Designing a minibinder against a META domain-containing protein

The target is a META domain-containing protein from Cruoricaptor ignavus, or possibly one domain of it. Its binding site combines largely hydrophobic strand residues with a short helical stretch and loops bearing several charges.

Target sequence: MHTAIFPIKFKRLAKIFTILSLITSTAFTKSCTSVPIEATKLSRQWFLVEFEHYPKDFFAKNKIQLDLSPAKNQPRFSAFDGCNQLYFNAKAKNRTTIKFTDFRTGTQFCSGSFGEEFLQFLRQAKTYKTEGHTLILYDGNGRAMKFVAADWD

The starting design, a helical minibinder of 92 residues: DAEYERLRKDFNHQAAVVDASNAEESMPRLERLGRQILEILRRRAREGPSSGAAAALAARDRRQFLNALDHVIEEVPDRSPELREIRREVLQ

Co-folded model of the target and the binder:
Amino acid sequence: MHTAIFPIKFKRLAKIFTILSLITSTAFTKSCTSVPIEATKLSRQWFLVEFEHYPKDFFAKNKIQLDLSPAKNQPRFSAFDGCNQLYFNAKAKNRTTIKFTDFRTGTQFCSGSFGEEFLQFLRQAKTYKTEGHTLILYDGNGRAMKFVAADWD
Amino acid sequence: DAEYERLRKDFNHQAAVVDASNAEESMPRLERLGRQILEILRRRAREGPSSGAAAALAARDRRQFLNALDHVIEEVPDRSPELREIRREVLQ
């Protein structure tokens, strides 16, 4: 009775541990891969429709938008803050993470603080959700920007 | 056509933000933009498309405009009689 239990204990525990390690490694590899924006549901032109306490009509009148669609003759993505054009790189991963980098901005003098808030939010953006024609960006500090796609298929 | 794309973007953005709380301010702009878009679509229909690709783009543009009109009519149905008329004229 003693010998039959003892060999099963060691070899089967080692196999279970090895399988768990492989499962863990697979999960980690999923989180390490970024995806081009062009291969995601993000690859559209987006109108800002909700941010902080700004009246929604403010965004439409000032044409506040985020353009993540394929650029024909430009290597960067763009946005308009109501006054200046913004240019930047963008990457996404795990269908939830987004990062904007390498910002270049126009230098027009602009009244109000929205443009600065918009740029700082994009610098801090961490996660996103898409559903149908909506995009929500989250900065990880309790703020969100809600967008609606410019095209209405 | 750059003018059409500007009008479409402006209309769609205003349509995306319209609701009962801002309809009094938003609807005059939507009506004005909608009429300008309708005039362009009517002109294109009279001239006819120059190619199969142009015909496909015209059909897509008409469909996208109808979808945006329907969104506004659903959001503020009691404020949309002019947009319903525009919609009817697009379908003619």
């Amino acid at each position: 009775m003693h010998t039959a239990i003892f060999p099963i204990k060691f070899k089967r525990l080692a196999k279970i541990f090895t399988i768990l390690s492989l499962i863990t490694s697979t999960a980690f590899t999923k989180s390490c891969t970024s995806v081009p924006i062009e291969a995601t549901k993000l690859s559209r032109q987006w109108f800002l429709v909700e941010f902080e306490h700004y009246p929604k009509d403010f965004f439409a009148k000032n044409k506040i938008q985020l353009d993540l669609s394929p650029a024909k003759n430009q290597p960067r993505f763009s946005a308009f803050d109501g006054c200046n054009q913004l240019y930047f790189n963008a990457k996404a991963k795990n269908r939830t993470t987004i990062k904007f980098t390498d910002f270049r901005t126009g230098t027009q003098f602009c009244s109000g603080s929205f443009g600065e808030e918009f740029l700082q939010f994009l610098r801090q953006a961490k996660t996103y959700k898409t559903e149908g024609h909506t995009l929500i960006l989250y900065d990880g500090n309790g703020r969100a920007m809600k967008f609606v796609a410019a095209d209405w298929d | 056509d750059a003018e059409y794309e500007r009008l479409r973007k402006d209309f769609n953005h205003q349509a995306a933000v319209v609701d009962a709380s801002n309809a009094e301010e938003s609807m005059p702009r939507l009506e004005r933009l909608g009429r300008q878009i309708l005039e362009i679509l009517r002109r294109r229909a009279r001239e006819g498309p120059s190619s199969g690709a142009a015909a496909a783009l015209a059909a897509r543009d008409r469909r996208q405009f109808l979808n945006a009109l329907d969104h506004v009519i659903e959001e503020v149905p009691d404020r949309s009689p002019e947009l319903r008329e525009i919609r009817r004229e697009v379908l003619q």

Binder helix 1 lies across target F47, L48, V49 and V148, between the K56–I64 region and the A150–D153 loop. All structures and binding changes here come from computation, and none has been checked by experiment. Each variant is made from the working design, meaning the best so far, and compared with it.

Q: Q64F replaces a helix 3 glutamine that grazes target W152 and D153. Is the variant predicted to bind less or more avidly?

A: About equally, so it is not adopted. F64 rests against target D153, but a carboxylate probably offers an aromatic ring little reward.

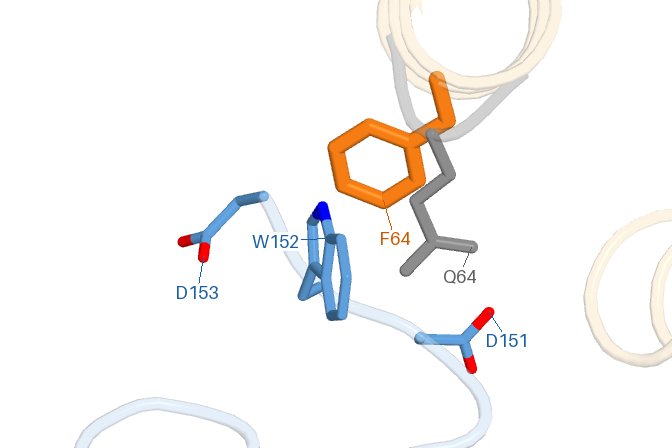
Q64F beside target D151, W152 and D153, with the old side chain gray, the new one orange and target residues blue. Each close-up shows one of several predicted models, with close polar atoms joined by dashes; the text follows the consensus of the predictions, so the two can differ.

Q: Binder H13, in helix 1, nestles among target F47, F59, A60, K63 and I64 and hydrogen-bonds to the L48 backbone, while binder S26, in helix 2, skims target D57. Does H13V/S26K make binding less effective?

A: Yes, far less effective in the prediction, and no reliable binding pose emerges. Valine lacks histidine's reach and hydrogen-bonding ring, a plausible cause, though S26K may contribute.

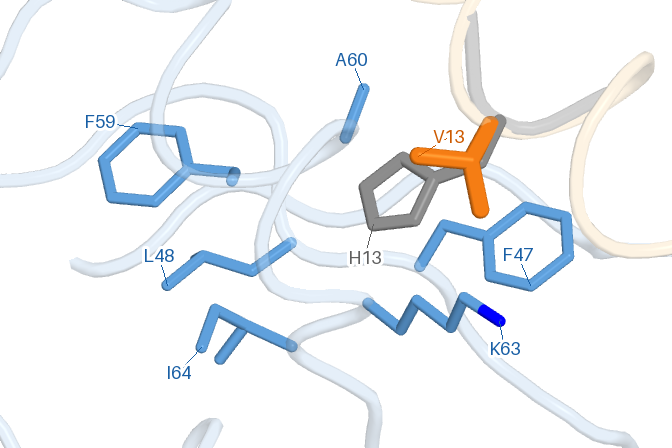
H13V laid onto the earlier pose, with target F47, L48, F59, A60, K63 and I64.

Q: Binder V17, in helix 1, sits against target V49 and K56. Does predicted binding get worse or better with V17E?

A: Much worse, most likely. The binder docks differently, with E17 against target Q74. A charge is probably unwelcome beside the target's nonpolar V49.

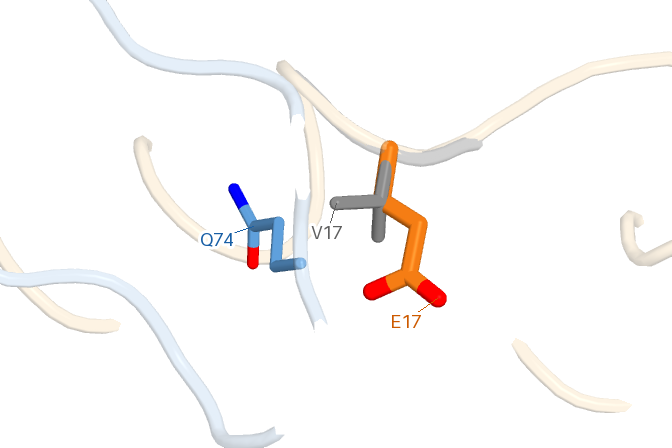
V17E near target Q74, with the old binder laid onto the new pose.

Q: Binder K9, in helix 1, leans on target F47, while A68, in helix 3, has no steady partner. True or false: K9D/A68L would boost affinity.

A: False; predicted affinity falls sharply, and the pose becomes uncertain. Short, charged aspartate may cover the aromatic ring less well than lysine's hydrocarbon stem, but neither mutation is tested alone.

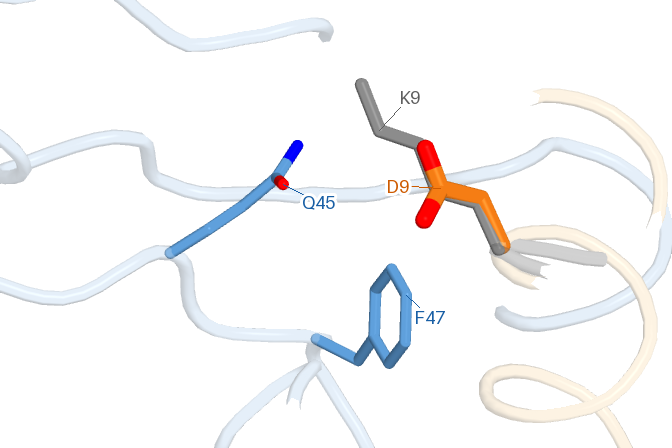
K9D placed in the earlier pose, beside target Q45 and F47.

Q: H13W enlarges the binder histidine lodged between target F47 and F59. Is binding lower or higher afterward?

A: Lower, as modelled. W13 still meets target F47, A60, K63 and I64 but loses F59 and the L48 hydrogen bond. The pose shifts, and new salt bridges elsewhere do not compensate, suggesting that the pocket suits histidine's size and polarity.

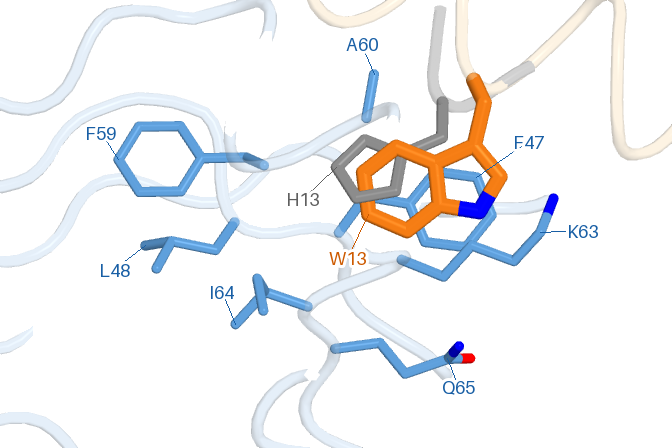
H13W among target F47, L48, F59, A60, K63 and I64.

Q: Binder R8, in helix 1, hydrogen-bonds to the target A150 backbone, and R29, in helix 2, brushes target A60. Gain, loss or no change from R8L/R29K?

A: A large predicted loss. Neither new residue keeps steady contact, and binder H13 loses target F59. Leucine's side chain cannot donate the hydrogen bond, which may explain part of the drop.

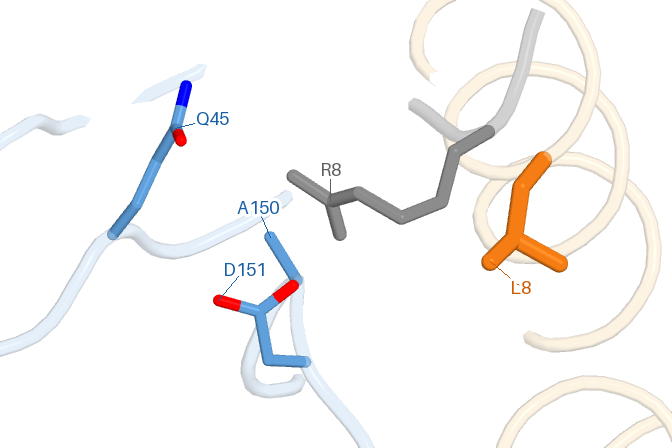
R8L near target Q45, A150 and D151.

Q: K9M swaps the binder lysine lying on target F47 for methionine. Should this variant bind less or more avidly?

A: More avidly, by prediction, and it becomes the working design. M9 touches target Q45, F47 and A150, and binder N12 now reaches F47 too. A flexible, uncharged chain likely suits this aromatic surface better.

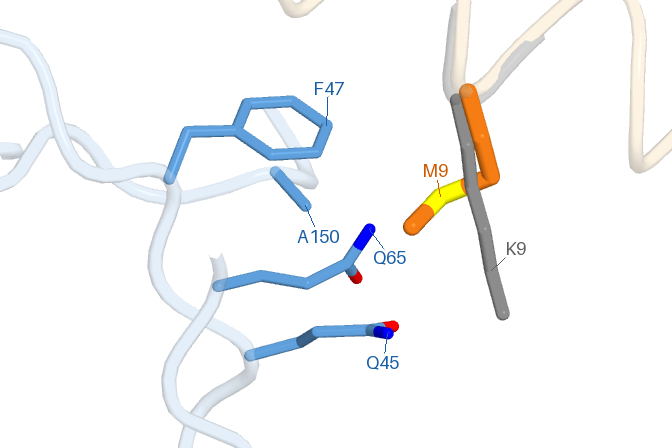
K9M with target Q45, F47, Q65 and A150.

Q: Binder Q14, in helix 1, hydrogen-bonds to target D57 and contacts A60; binder loop residue N22 grazes target K56, and binder R29 grazes target A60. Does Q14L/N22R/R29K render the binder less effective?

A: Yes, computed binding is much weaker. R22 meets target K56 and forms a salt bridge with D57, but D57 loses its hydrogen bonds to binder positions 14 and 26. K29 has no steady contact, and binder M9 leaves target A150. No single mutation can be blamed.

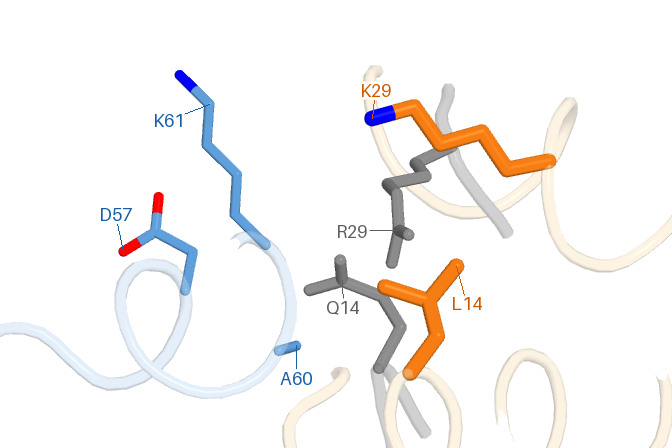
Q14L and R29K near target D57, A60 and K61.

Q: Binder D10, in helix 1, forms a salt bridge with target K63. Is binding expected to get worse or better with D10N?

A: Far worse, most likely. N10 only brushes K63, and binder M9 slips off target A150. Since asparagine is nearly the same size, the missing charge is the probable cause.

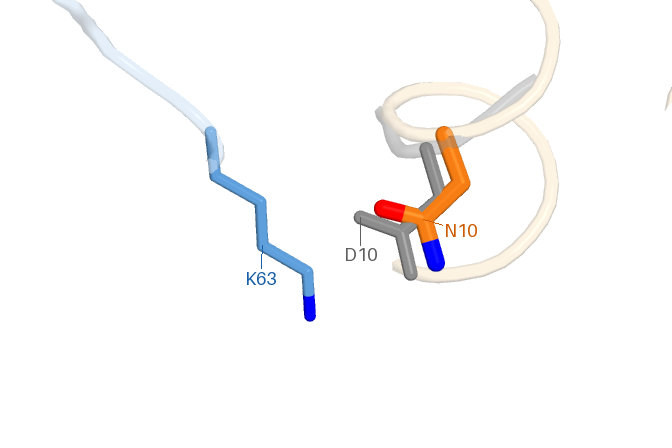
D10N beside target K63.

Q: Binder D19, in a loop, and E25, in helix 2, lightly touch target K56 and D57, respectively. True or false: D19Y/E25A would raise affinity.

A: False; modelled affinity drops steeply, with no dependable pose. Removing two acids may weaken attraction to target K56, though such faint contacts explain little.

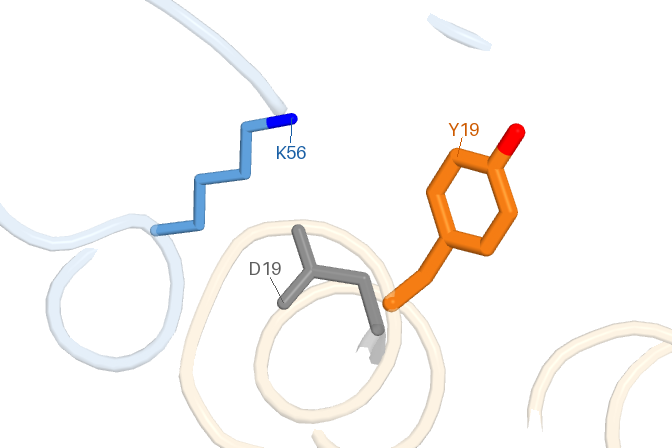
D19Y overlaid on the earlier pose, near target K56.

Q: Binder N12, in helix 1, contacts target F47 and hydrogen-bonds to the A150 backbone, while binder Q64 now hydrogen-bonds to target D153. Is binding lower or higher after N12Y/Q64G?

A: Higher, as predicted, and both mutations join the working design. Y12 spans target F47 and W152, while G64 hardly reaches W152 and D153. Aromatic packing may outweigh the lost hydrogen bonds, although the two effects are not separated.

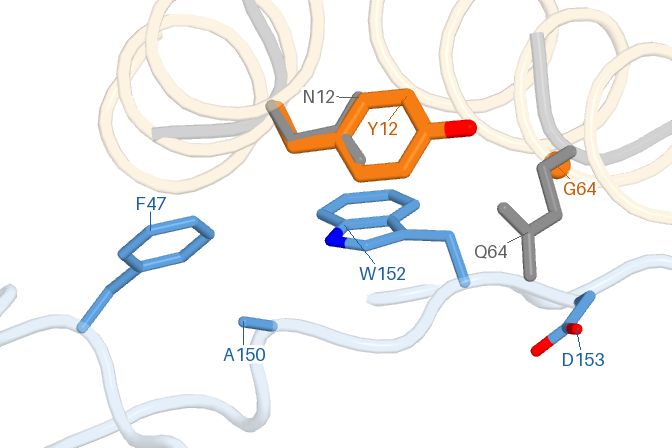
N12Y/Q64G with target F47, A150, W152 and D153.

Q: D19Q neutralizes the binder loop aspartate that skims target K56. Gain, loss or no change?

A: A large computed loss. Q19 instead grazes target W152, while binder M9, H13 and N67 lose contacts with target Q45, F59 and W152, respectively. The acid may help orient the binder through attraction to K56.

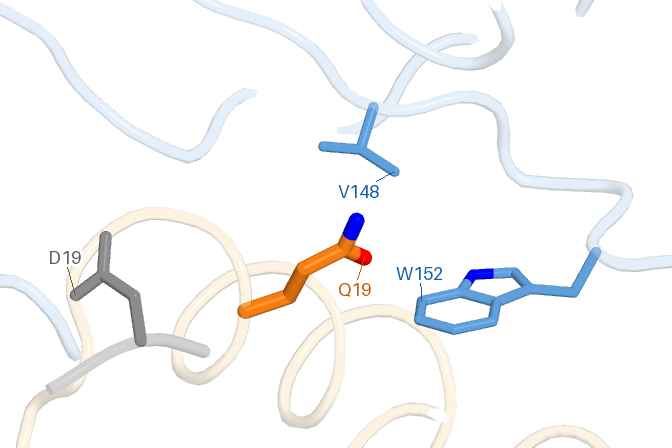
D19Q near target V148 and W152, with the old binder laid onto the new pose.

Q: Binder L57, in helix 3, has no lasting target contact. Does the L57E variant bind less or more avidly?

A: Less avidly, in the prediction. E57 also finds no partner, though binder R63 gains a salt bridge to target D153. The contacts do not explain the decline.

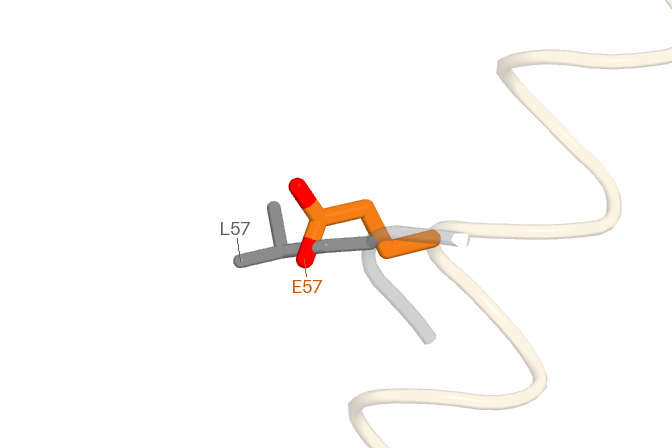
L57E, with no target residue close enough to draw.

Q: In binder helix 3, N67 hydrogen-bonds to the target W152 backbone, and E74 has no steady partner. Does N67T/E74F make binding less effective?

A: Yes, predicted binding is far poorer, and the binder cannot be placed reliably. Threonine may be too short to keep the bond, or the new phenylalanine may be disruptive.

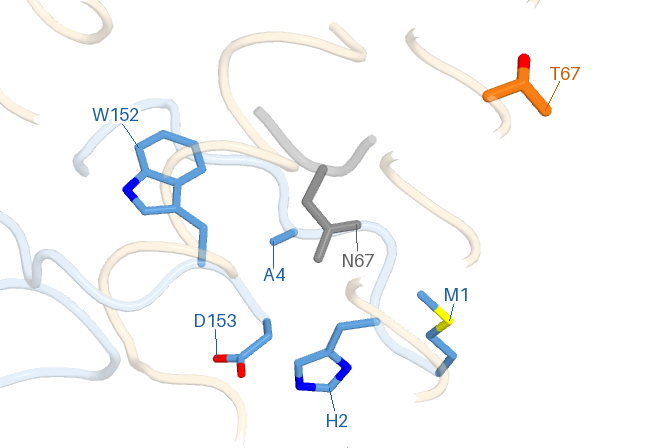
N67T set in the earlier pose, near target M1, H2, A4, W152 and D153.

Q: N67R/D70N changes the same binder asparagine, bonded to target W152, and a helix 3 aspartate without steady contact. Does predicted binding get worse or better?

A: Most likely neither, so the working design stands. R67 keeps the backbone bond and also lies against W152, while binder A16 loses target V148. Preserving a hydrogen-bond donor with enough reach may make the swap tolerable.

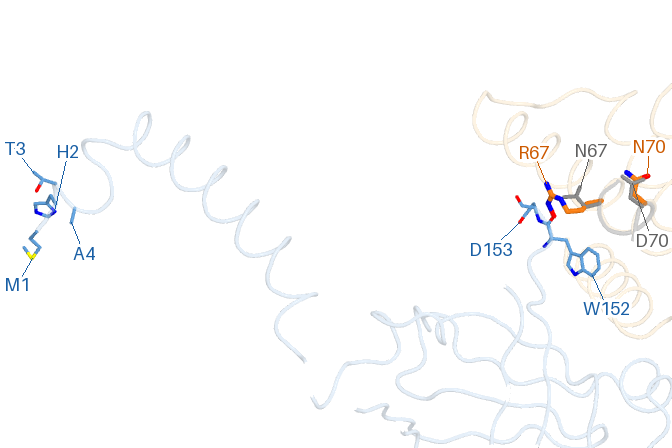
N67R/D70N near target M1 through A4, W152 and D153.

Q: Binder A16, in helix 1, rests on target V148, and R63, in helix 3, just reaches target D153. True or false: A16I/R63M would boost affinity.

A: False; expected affinity goes down greatly. M63 has no steady contact. I16 touches target F47, V148 and W152, while binder Y12 loses both aromatic partners, suggesting that isoleucine crowds it out. R63M may also matter.

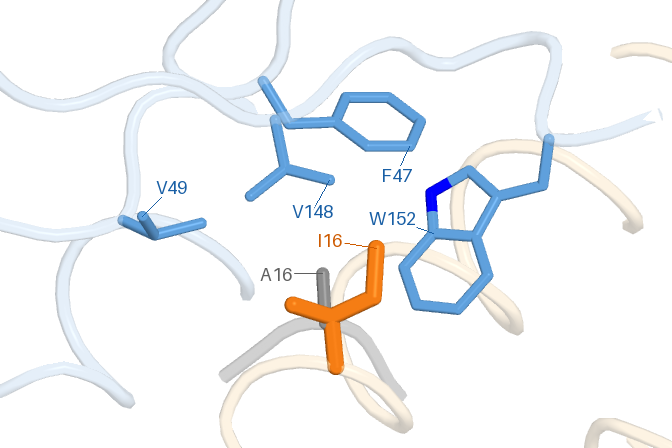
A16I among target F47, V49, V148 and W152.

Q: Binder Q14 hydrogen-bonds to target D57 and touches A60, binder A16 meets target V148, and binder loop residue A20 has no regular partner. Is binding lower or higher after Q14M/A16G/A20E?

A: Higher, as computed, and all three are kept. M14 skims target A60, G16 skims target V49, V148 and W152, and E20 makes no steady contact. Binder Y12 moves from target F47 to A150 and D151, and binder R8 regains its bond to the A150 backbone. Glycine may allow closer seating, but the credit cannot be divided.

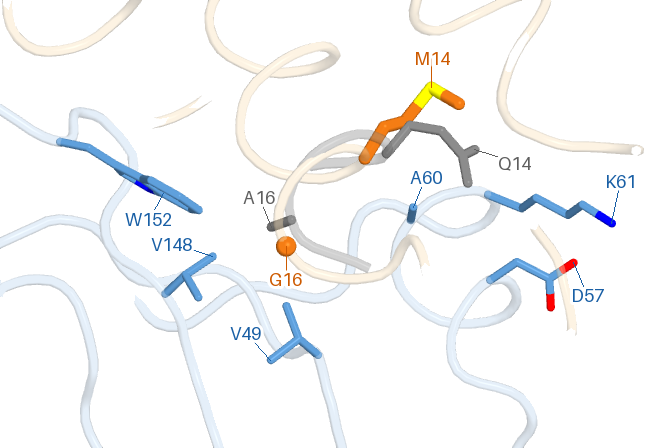
A16G and Q14M with target V49, D57, A60, K61, V148 and W152.

The best design carries K9M/N12Y/Q14M/A16G/A20E/Q64G and is predicted to bind far better than the start, with a confidently modelled interface.

Final sequence: DAEYERLRMDFYHMAGVVDESNAEESMPRLERLGRQILEILRRRAREGPSSGAAAALAARDRRGFLNALDHVIEEVPDRSPELREIRREVLQ

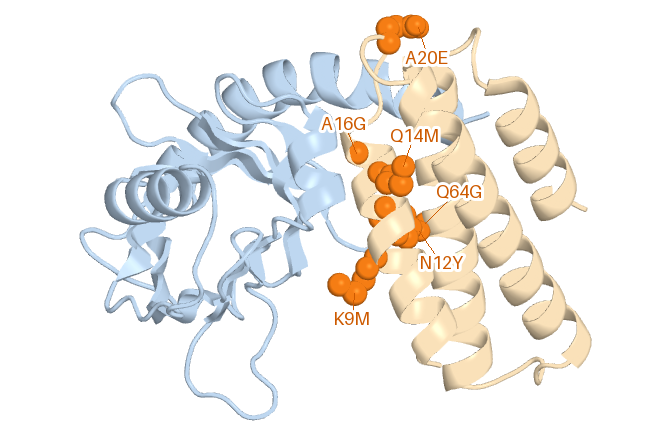
The final complex, with the target pale blue, the binder pale orange and side chains that differ from the start as orange spheres.

The predictions favor an interface carried by binder helix 1. It needs histidine at 13 to fill its pocket and bond to the target L48 backbone, a flexible hydrophobe at 9 over target F47, and a compact one at 17 against target V49. Variants with several mutations also point, less firmly, to arginine at 8 for the target A150 backbone, tyrosine at 12 beside target W152, and a very small residue at 16.

Around this core, the predictions favor acids at binder positions 10 and 19, facing target K63 and K56, and a donor at 67 that reaches the target W152 backbone. They argue against neutralizing those acids, putting an acid at 17 or probably 9, and adding bulk at 13 or probably 16.